The target here is a flavin reductase family protein from Chromatiales, and the sequence used may be a single domain of it. The binder is an 89-residue minibinder. Every structure and every verdict on binding below was computed; nothing was tested in the lab.

Target sequence: MIPDPTAMRQALGCFATGVTVVTARDASQQPVAMTVSSFTGVSLEPPLVLWCAQRGVAPIADFLAAQSFAIHVLHAGQQDLAMHFARDVADKFSGVDWQAGAEDLPLLKGCAACFQCRSERHVDGGDHVVLFGRVVALDHHDVEPLVFHRGQLGGFAG

Starting binder sequence: HRRTLAELRRLALEYLDRYAEYKRRGGAGDEERARQAFRNYKRIMDEMLELLYETGDPRVIATHKELARRARRAQGLDDKPNFGDVRDQ

A model of the two together, with the target as the first chain:
């Protein structure tokens, strides 16, 4: 018996998440990015995180081929940035405030946290791929997070 | 016998064309035929990712990206944001 996909999605929506933007360089060394809400911490020793990407999403092959990526935790004022990188449009980085980091990774400025990662491994997750990252550099700031809950973006109301 | 990138692209396009046709028809049983065509498309796209793992060929990346965008247009989802998890499906 297979659970109804709508019921599955609704139940998962009860679990509020943060919002992240993951960046990398494509095979032509151009910046690529996508918004995901699947980021989680895995391990402190070694320092591991993961995120999940749908196999059918346009940028997935770029991330599967990339040797490194950066994960940016968005703060409450960055709803527009989350929506911007959630769409698959050309030239996503024009007009975005970013800088090169380790391994020349595209780093978005002003986020609540940033994890610069080496690609550790990929694991089959059914209709998604699980992408593990080994954290090689990070920063973080004391700001309120952007929250994703039941398909809506909002803030944390402490 | 492994399929080539060209064969995978052809099969993926064929399944997307069937999907689009069944969605347009909307007759009895066509909803299930559309779902099956899209499942077959996804199977071909998974095989394409395996080819990427085996070869590292950037042409596989470009082809996969092209087809993923085409599929999203065929689903009528190309103007919708995607947060990359099951909550946004």
């Amino acid at each position: 018996m297979i659970p109804d996909p709508t019921a599955m999605r609704q139940a998962l929506g009860c679990f509020a998440t943060g919002v992240t933007v993951v960046t990398a360089r494509d095979a032509s060394q151009q910046p690529v990015a996508m918004t995901v809400s699947s980021f989680t911490g895995v391990s402190l020793e070694p320092p591991l995180v993961l995120w999940c990407a749908q196999r059918g999403v346009a940028p997935i092959a770029d991330f599967l081929a990339a040797q490194s990526f950066a994960i940016h935790v968005l703060h409450a004022g960055q709803q527009d940035l989350a929506m911007h990188f959630a769409r698959d449009v050309a030239d996503k980085f024009s007009g975005v405030d970013w800088q090169a980091g380790a391994e020349d990774l595209p780093l978005l400025k002003g986020c609540a946290a940033c994890f610069q990662c080496r690609s550790e491994r990929h694991v089959d997750g059914g209709d998604h791929v699980v992408l593990f990252g080994r954290v090689v550099a990070l920063d973080h700031h004391d700001v309120e997070p952007l929250v994703f809950h039941r398909g809506q973006l909002g803030g944390f109301a402490g | 016998h492994r399929r080539t990138l060209a064969e995978l692209r052809r099969l993926a396009l064929e399944y997307l064309d069937r999907y689009a046709e069944y969605k347009r028809r909307g007759g009895a049983g066509d909803e299930e035929r559309a779902r099956q065509a899209f499942r077959n498309y996804k199977r071909i796209m998974d095989e394409m990712l395996e080819l990427l793992y085996e070869t590292g060929d950037p042409r596989v990346i470009a082809t996969h990206k092209e087809l993923a965008r085409r599929a999203r247009r065929a689903q009528g989802l190309d103007d919708k944001p995607n947060f990359g998890d099951v909550r946004d499906q």

The starting design was a helical protein that met the target with its second helix, its third helix and the loop after them. In the model, binder residues Leu49, Leu52, Ile61 and His64 lay against a target helix around Ala61 and Leu64. Binder Lys65 and Arg69 formed salt bridges with target Asp62 and Asp88. In the loop, binder Phe83 sat among target Val19, Thr35, Met83, Ala86, Phe148 and Leu153, flanked by binder Asn82, which hydrogen-bonded to target Gln54, and binder Asp85, which hydrogen-bonded to target Ser37. This design was the first incumbent, and each variant below was built on the incumbent of its moment.

The first variant carried N82Q/G84N, two neighbors of Phe83 in the loop. Carrying both edits, the binder was predicted to be improved in binding relative to the incumbent, and it took over that role. Gln82 kept the hydrogen bonds Asn82 had made, to target Gln54 and, backbone to backbone, to target Ala86. Gly84 had only grazed the target, whereas Asn84 rested on target Met34 and its side chain hydrogen-bonded to the backbone of target Thr35. A polar side chain where there had been none may have helped, though the pair was not separated.

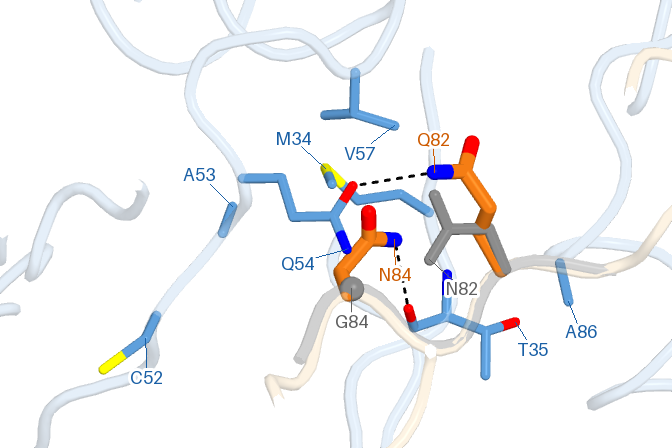
Close-up of N82Q/G84N, with the old side chains in gray, the new ones in orange and target residues including Met34, Thr35 and Gln54 in blue. These views use one predicted model apiece and draw its polar contacts as dashes; the discussion ignores those that don't recur across predictions.

Next came P81Q/N84F, again in the loop. With these edits introduced, binding to the target was predicted to weaken greatly, so the incumbent stayed. Pro81 had sat against target Met83 and Ala86; Gln81 kept only a faint touch on Met83. Phe84 lost the contact with target Met34 and the hydrogen bond to Thr35, which a hydrocarbon ring cannot make. Binder Gln82 also lost its hydrogen bond to target Gln54. Either edit, or both, could be behind the drop.

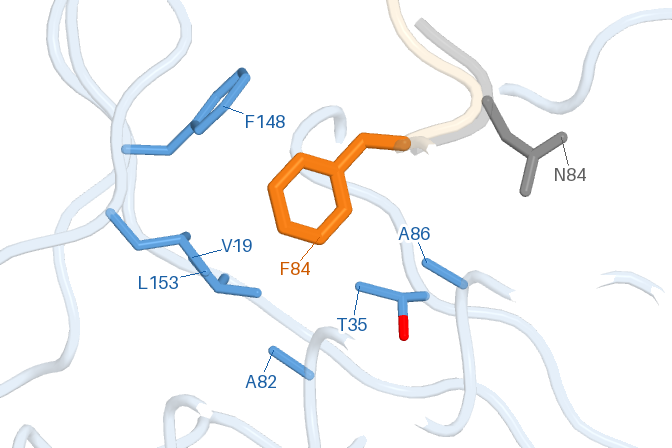
Close-up of N84F, with the old binder laid onto the new pose and target residues including Thr35, Ala86 and Phe148 drawn.

The following variant combined Y53R/H64Y/Q82N/D85S, spanning both helices and the loop. Together the four edits were predicted to strengthen binding to the target, and this variant became the incumbent. On helix 2, Tyr53 gave up its hydrogen bond and packing with target His122, and Arg53 found no lasting partner. On helix 3, His64 had bonded to the backbone of target Arg55; Tyr64 bonded instead to the backbone of target Gly56 and covered Ile60 as well as Ala61. Asn82 and Ser85 kept the hydrogen bonds of the residues they replaced. Elsewhere, binder Asp46 gained a salt bridge with target Arg55. The larger aromatic ring at 64 is a plausible contributor, but four edits moved at once.

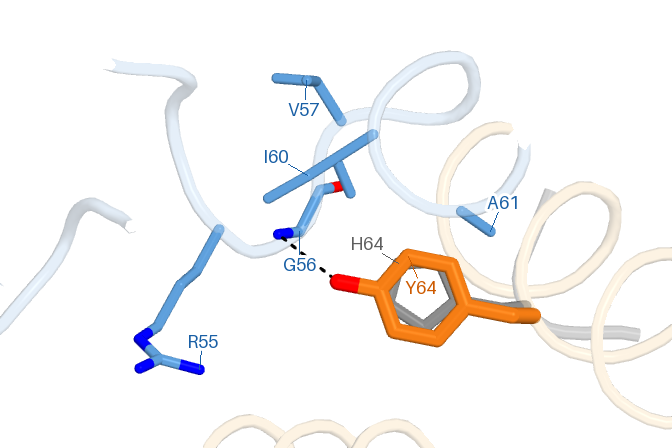
Close-up of H64Y, with target residues Arg55, Gly56, Val57, Ile60 and Ala61 drawn.

L49I/I61L/K65L/D88E then altered three helix positions and one near the end of the chain. Predicted affinity following these edits turned out far lower, and the incumbent stayed. The model no longer settled on a clear way of docking, so there are no new contacts to read. In the incumbent, Leu49 had touched target Leu64, Ile61 had touched Ala61, Asp88 had touched Phe148, and Lys65 had paired with target Asp62. Leucine at 65 carries no charge to answer that aspartate, which may be part of the problem.

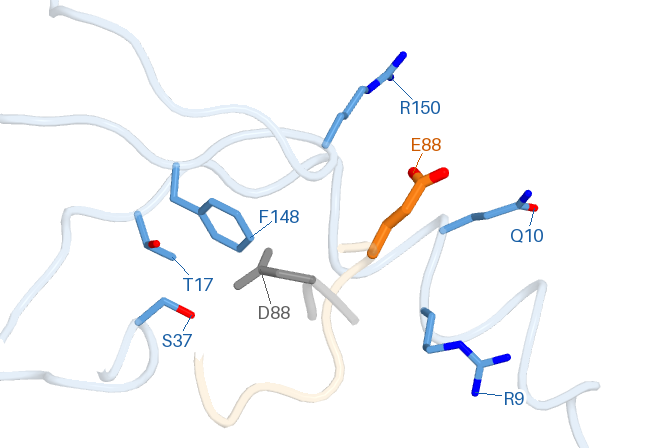
Close-up of D88E, with target residues including Arg9, Phe148 and Arg150 drawn.

D88F came alone. Carrying it, the binder was predicted to be essentially unchanged in binding, and the incumbent was kept. Asp88 had leaned on target Phe148, and Phe88 leaned on target Gly151 instead. One modest contact was traded for another, which fits a position near the chain end that carries little of the load.

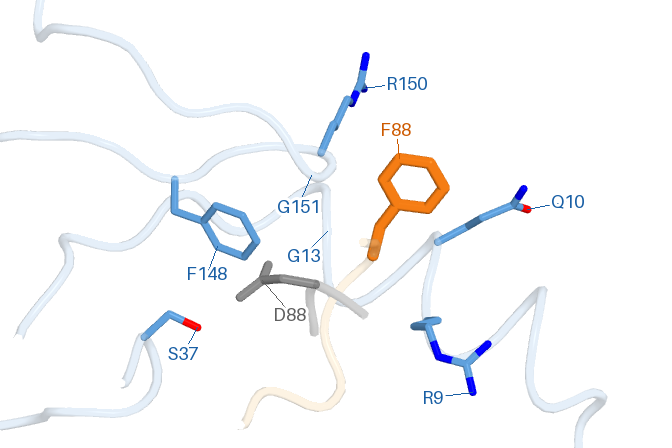
Close-up of D88F, with target residues including Phe148, Arg150 and Gly151 drawn.

S85Y/V86Y put two tyrosines side by side in the loop. With both introduced, predicted binding stayed about the same, and the incumbent was not replaced. Ser85 had hydrogen-bonded to target Ser37; Tyr85 gave that up and packed against target Leu12, where Tyr86 also stayed, as Val86 had before it. Nearby, the Asn84 side chain switched its hydrogen bond from the backbone of target Thr35 to that of Cys52. New packing on Leu12 may have offset the lost polar contact.

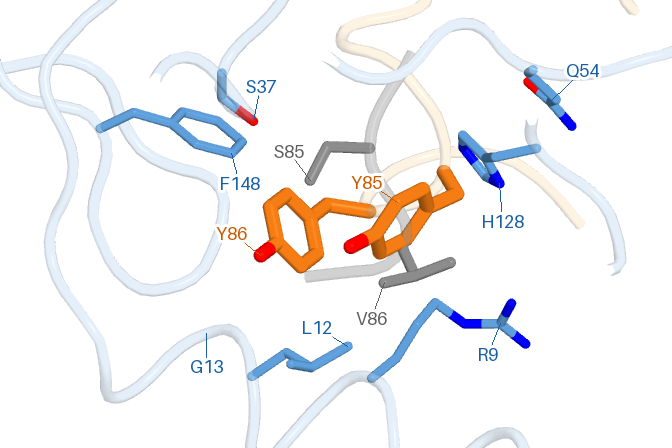
Close-up of S85Y/V86Y, with target residues including Leu12, Ser37 and His128 drawn.

F83W changed the aromatic residue at the center of the loop. On its own, this edit was predicted to weaken binding to the target, and the incumbent stood. Trp83 still met target Thr35, Met83, Ala86, Phe148 and Leu153 and kept its backbone pairing with target Ser37, but it lost the packing on Val19. On helix 3, binder Lys65, Ala68 and Arg69 all came away from target Ala58. The bulkier ring probably fit this site less well than phenylalanine.

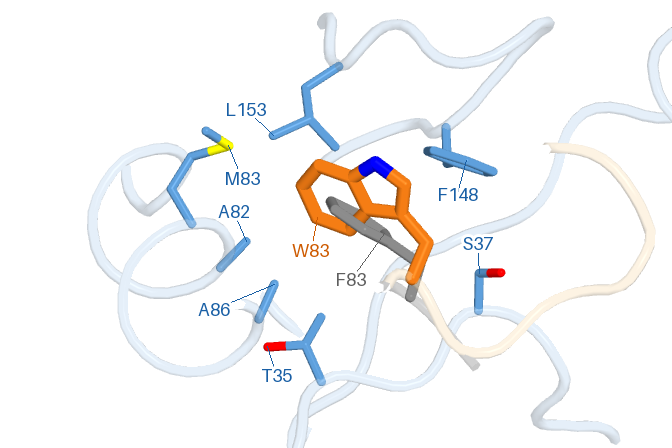
Close-up of F83W, with target residues including Thr35, Met83, Phe148 and Leu153 drawn.

K65Y/R69I replaced both basic residues on helix 3. Predicted affinity following the pair turned out far lower, so the incumbent remained. No clear docked arrangement survived. Lys65 and Arg69 had each packed on target Ala58 while forming salt bridges, Lys65 with target Asp62 and Arg69 with target Asp88. Neither tyrosine nor isoleucine carries a positive charge, so both acidic partners would be left unpaired.

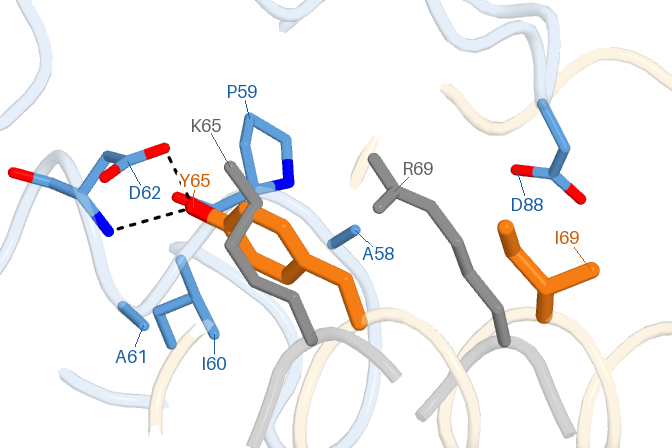
Close-up of K65Y/R69I, with target residues including Ala58, Asp62 and Asp88 drawn.

I61Y/Y64M also fell on helix 3. Carrying these edits, the binder was predicted to be severely impaired in binding relative to the incumbent, which was retained. Again the model gave no dependable pose. Ile61 had packed on target Ala61, and Tyr64 had joined a hydrogen bond to the backbone of Gly56 with packing on Ile60 and Ala61. Methionine is greasy enough to pack but has no hydroxyl to hydrogen-bond, one possible reason among others, since Ile61 changed too.

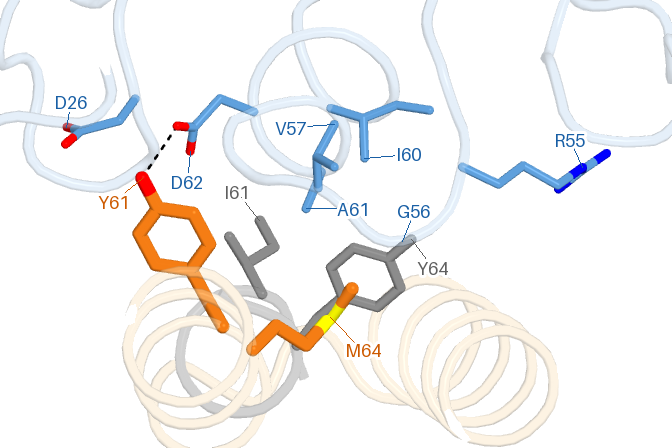
Close-up of I61Y/Y64M, with target residues including Gly56, Ile60 and Ala61 drawn.

R53N/K65D touched helix 2 and helix 3. With the two introduced, binding was predicted to weaken greatly, and the incumbent held. Position 53 had no lasting target contact before or after. Asp65 still lay on target Ala58, but it replaced the salt bridge to target Asp62 with a like charge close by. That repulsion is the likelier cause, although K65D was not tried alone.

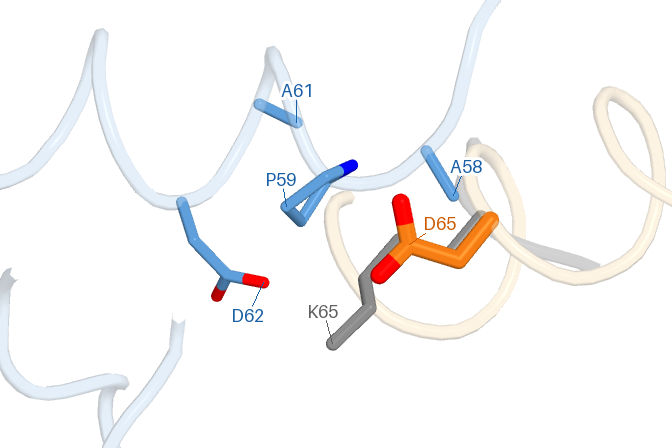
Close-up of K65D, with target residues Ala58, Pro59, Ala61 and Asp62 drawn.

R87L/D88S changed the last stretch of the loop. The pair was predicted to leave binding to the target about the same, and the incumbent stayed. Arg87 had packed on target Leu12 and Thr17; Leu87 covered Arg9, Leu12, Gly13 and Phe148. Ser88 lost Asp88's contact with Phe148 and only brushed target Gln54. Leucine's greasy contacts may have made up for what the other edit lost.

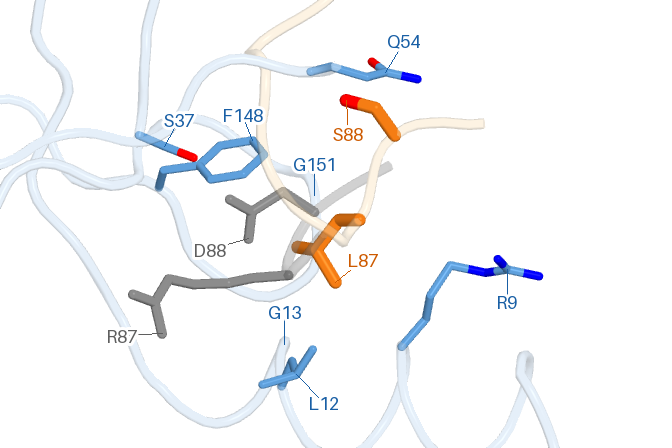
Close-up of R87L/D88S, with target residues including Arg9, Leu12, Gln54 and Phe148 drawn.

L52V trimmed one side chain on helix 2. Predicted affinity following this single edit turned out higher, and the variant became the incumbent. Val52 rested on target Ala61 just as Leu52 had. The differences lay around it: binder Leu49 now also reached target Ile60 and Ala61, and binder Arg53 packed on target His122. A smaller residue may have let its neighbors sit closer.

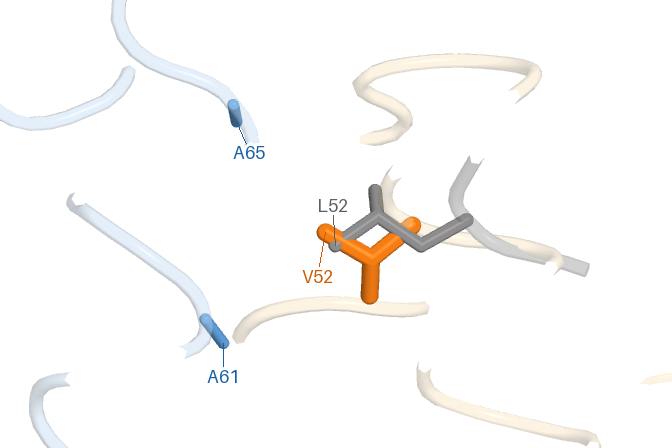
Close-up of L52V, with target residues Ala61 and Ala65 drawn.

E14S/D17E/V52L/V86P came next, with the first two edits on helix 1. Carrying all four, the binder was predicted to be impaired in binding relative to the incumbent, which was kept. Positions 14 and 17 made no lasting target contact either way. Pro86 held on to target Leu12 and added His128. Leu52 still met target Ala61, but the extra contacts of Leu49 and Arg53 vanished. That mirrors L52V in reverse, so V52L probably contributed; the share of the other edits is unknown.

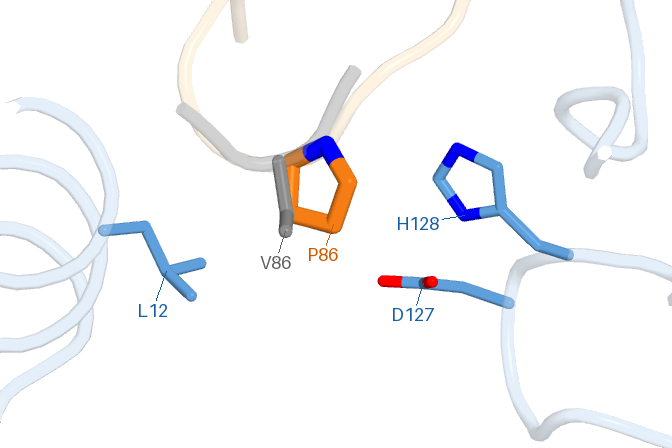
Close-up of V86P, with target residues Leu12, Asp127 and His128 drawn.

V52Y tested a much larger side chain at the same helix 2 position. With it introduced, binding to the target was predicted to weaken greatly, and the incumbent stayed. Tyr52 left target Ala61 for Ala65, while Leu49 again lost Ile60 and Ala61 and Arg53 lost His122. Its bulk was probably too much for this close helix packing.

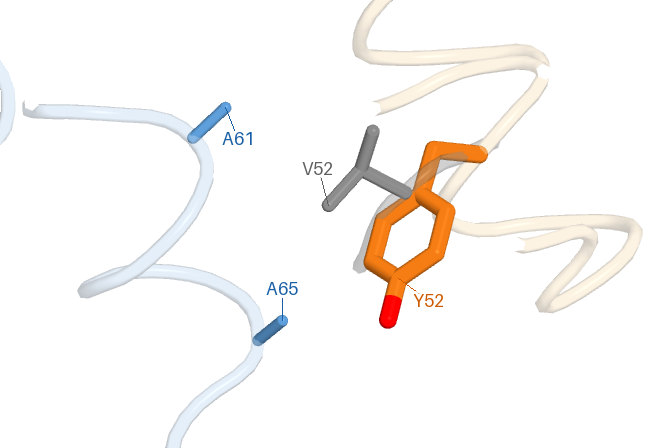
Close-up of V52Y, with target residues Ala61 and Ala65 drawn.

Y64L/F83L/N84K/R87Q altered one helix 3 residue and three in the loop. Together they were predicted to weaken binding to the target drastically, and the incumbent was not displaced. The model lost any settled pose. At stake were the hydrogen bond from Tyr64 to the backbone of Gly56, the broad packing of Phe83, the hydrogen bond from Asn84 to the backbone of Thr35, and that from Arg87 to the backbone of Phe15. Leucine at 64 and 83 removes two aromatic rings, a likely cost, but the four edits cannot be told apart.

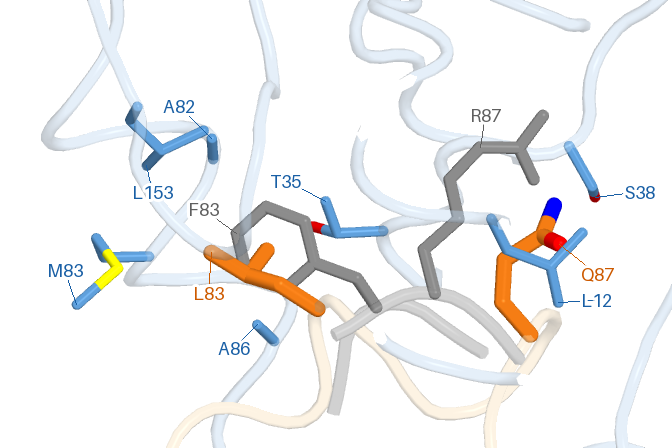
Close-up of F83L/R87Q, with target residues including Leu12, Thr35, Met83 and Leu153 drawn.

The best design overall was therefore the L52V variant. It differs from the start by L52V, Y53R, H64Y, G84N and D85S, with position 82 back to asparagine, and it was predicted to bind far better than the starting design.

Final binder sequence: HRRTLAELRRLALEYLDRYAEYKRRGGAGDEERARQAFRNYKRIMDEMLELVRETGDPRVIATYKELARRARRAQGLDDKPNFNSVRDQ

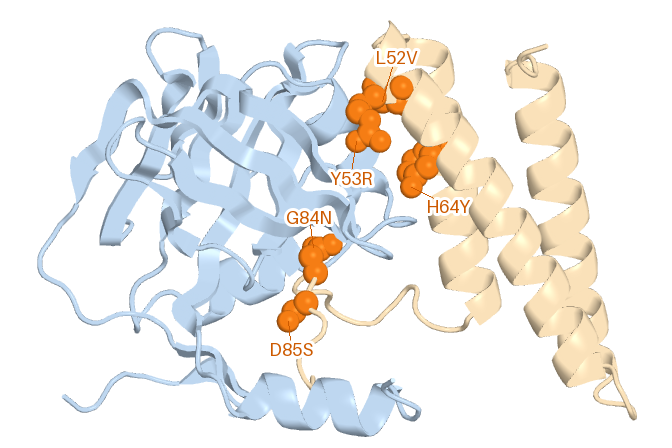
The whole final complex, with the target in pale blue, the binder in pale orange and the side chains that differ from the start as orange spheres.

What does this target seem to want? The predictions favor a phenylalanine at binder position 83, set among target Val19, Thr35, Met83, Ala86, Phe148 and Leu153; tryptophan alone was worse there, and leucine appeared only in a failed combination. Beside it, asparagine at 84 suits the backbone of target Thr35, while phenylalanine and lysine there came only in losing sets. Against the target helix around Ala61, they favor a small valine at 52, with leucine weaker and tyrosine much weaker, and a tyrosine at 64 that can both pack and hydrogen-bond. Facing target Asp62 and Asp88, positive charges at 65 and 69 look important: every variant that removed the lysine at 65 fared far worse, though always alongside other edits, and an acidic residue there looks especially risky. The end of the loop is more forgiving. Positions 85 to 88 accepted several swaps with little predicted change, so they offer room to adjust other properties, while the aromatic anchor, the basic pair and the close helix packing are best left alone.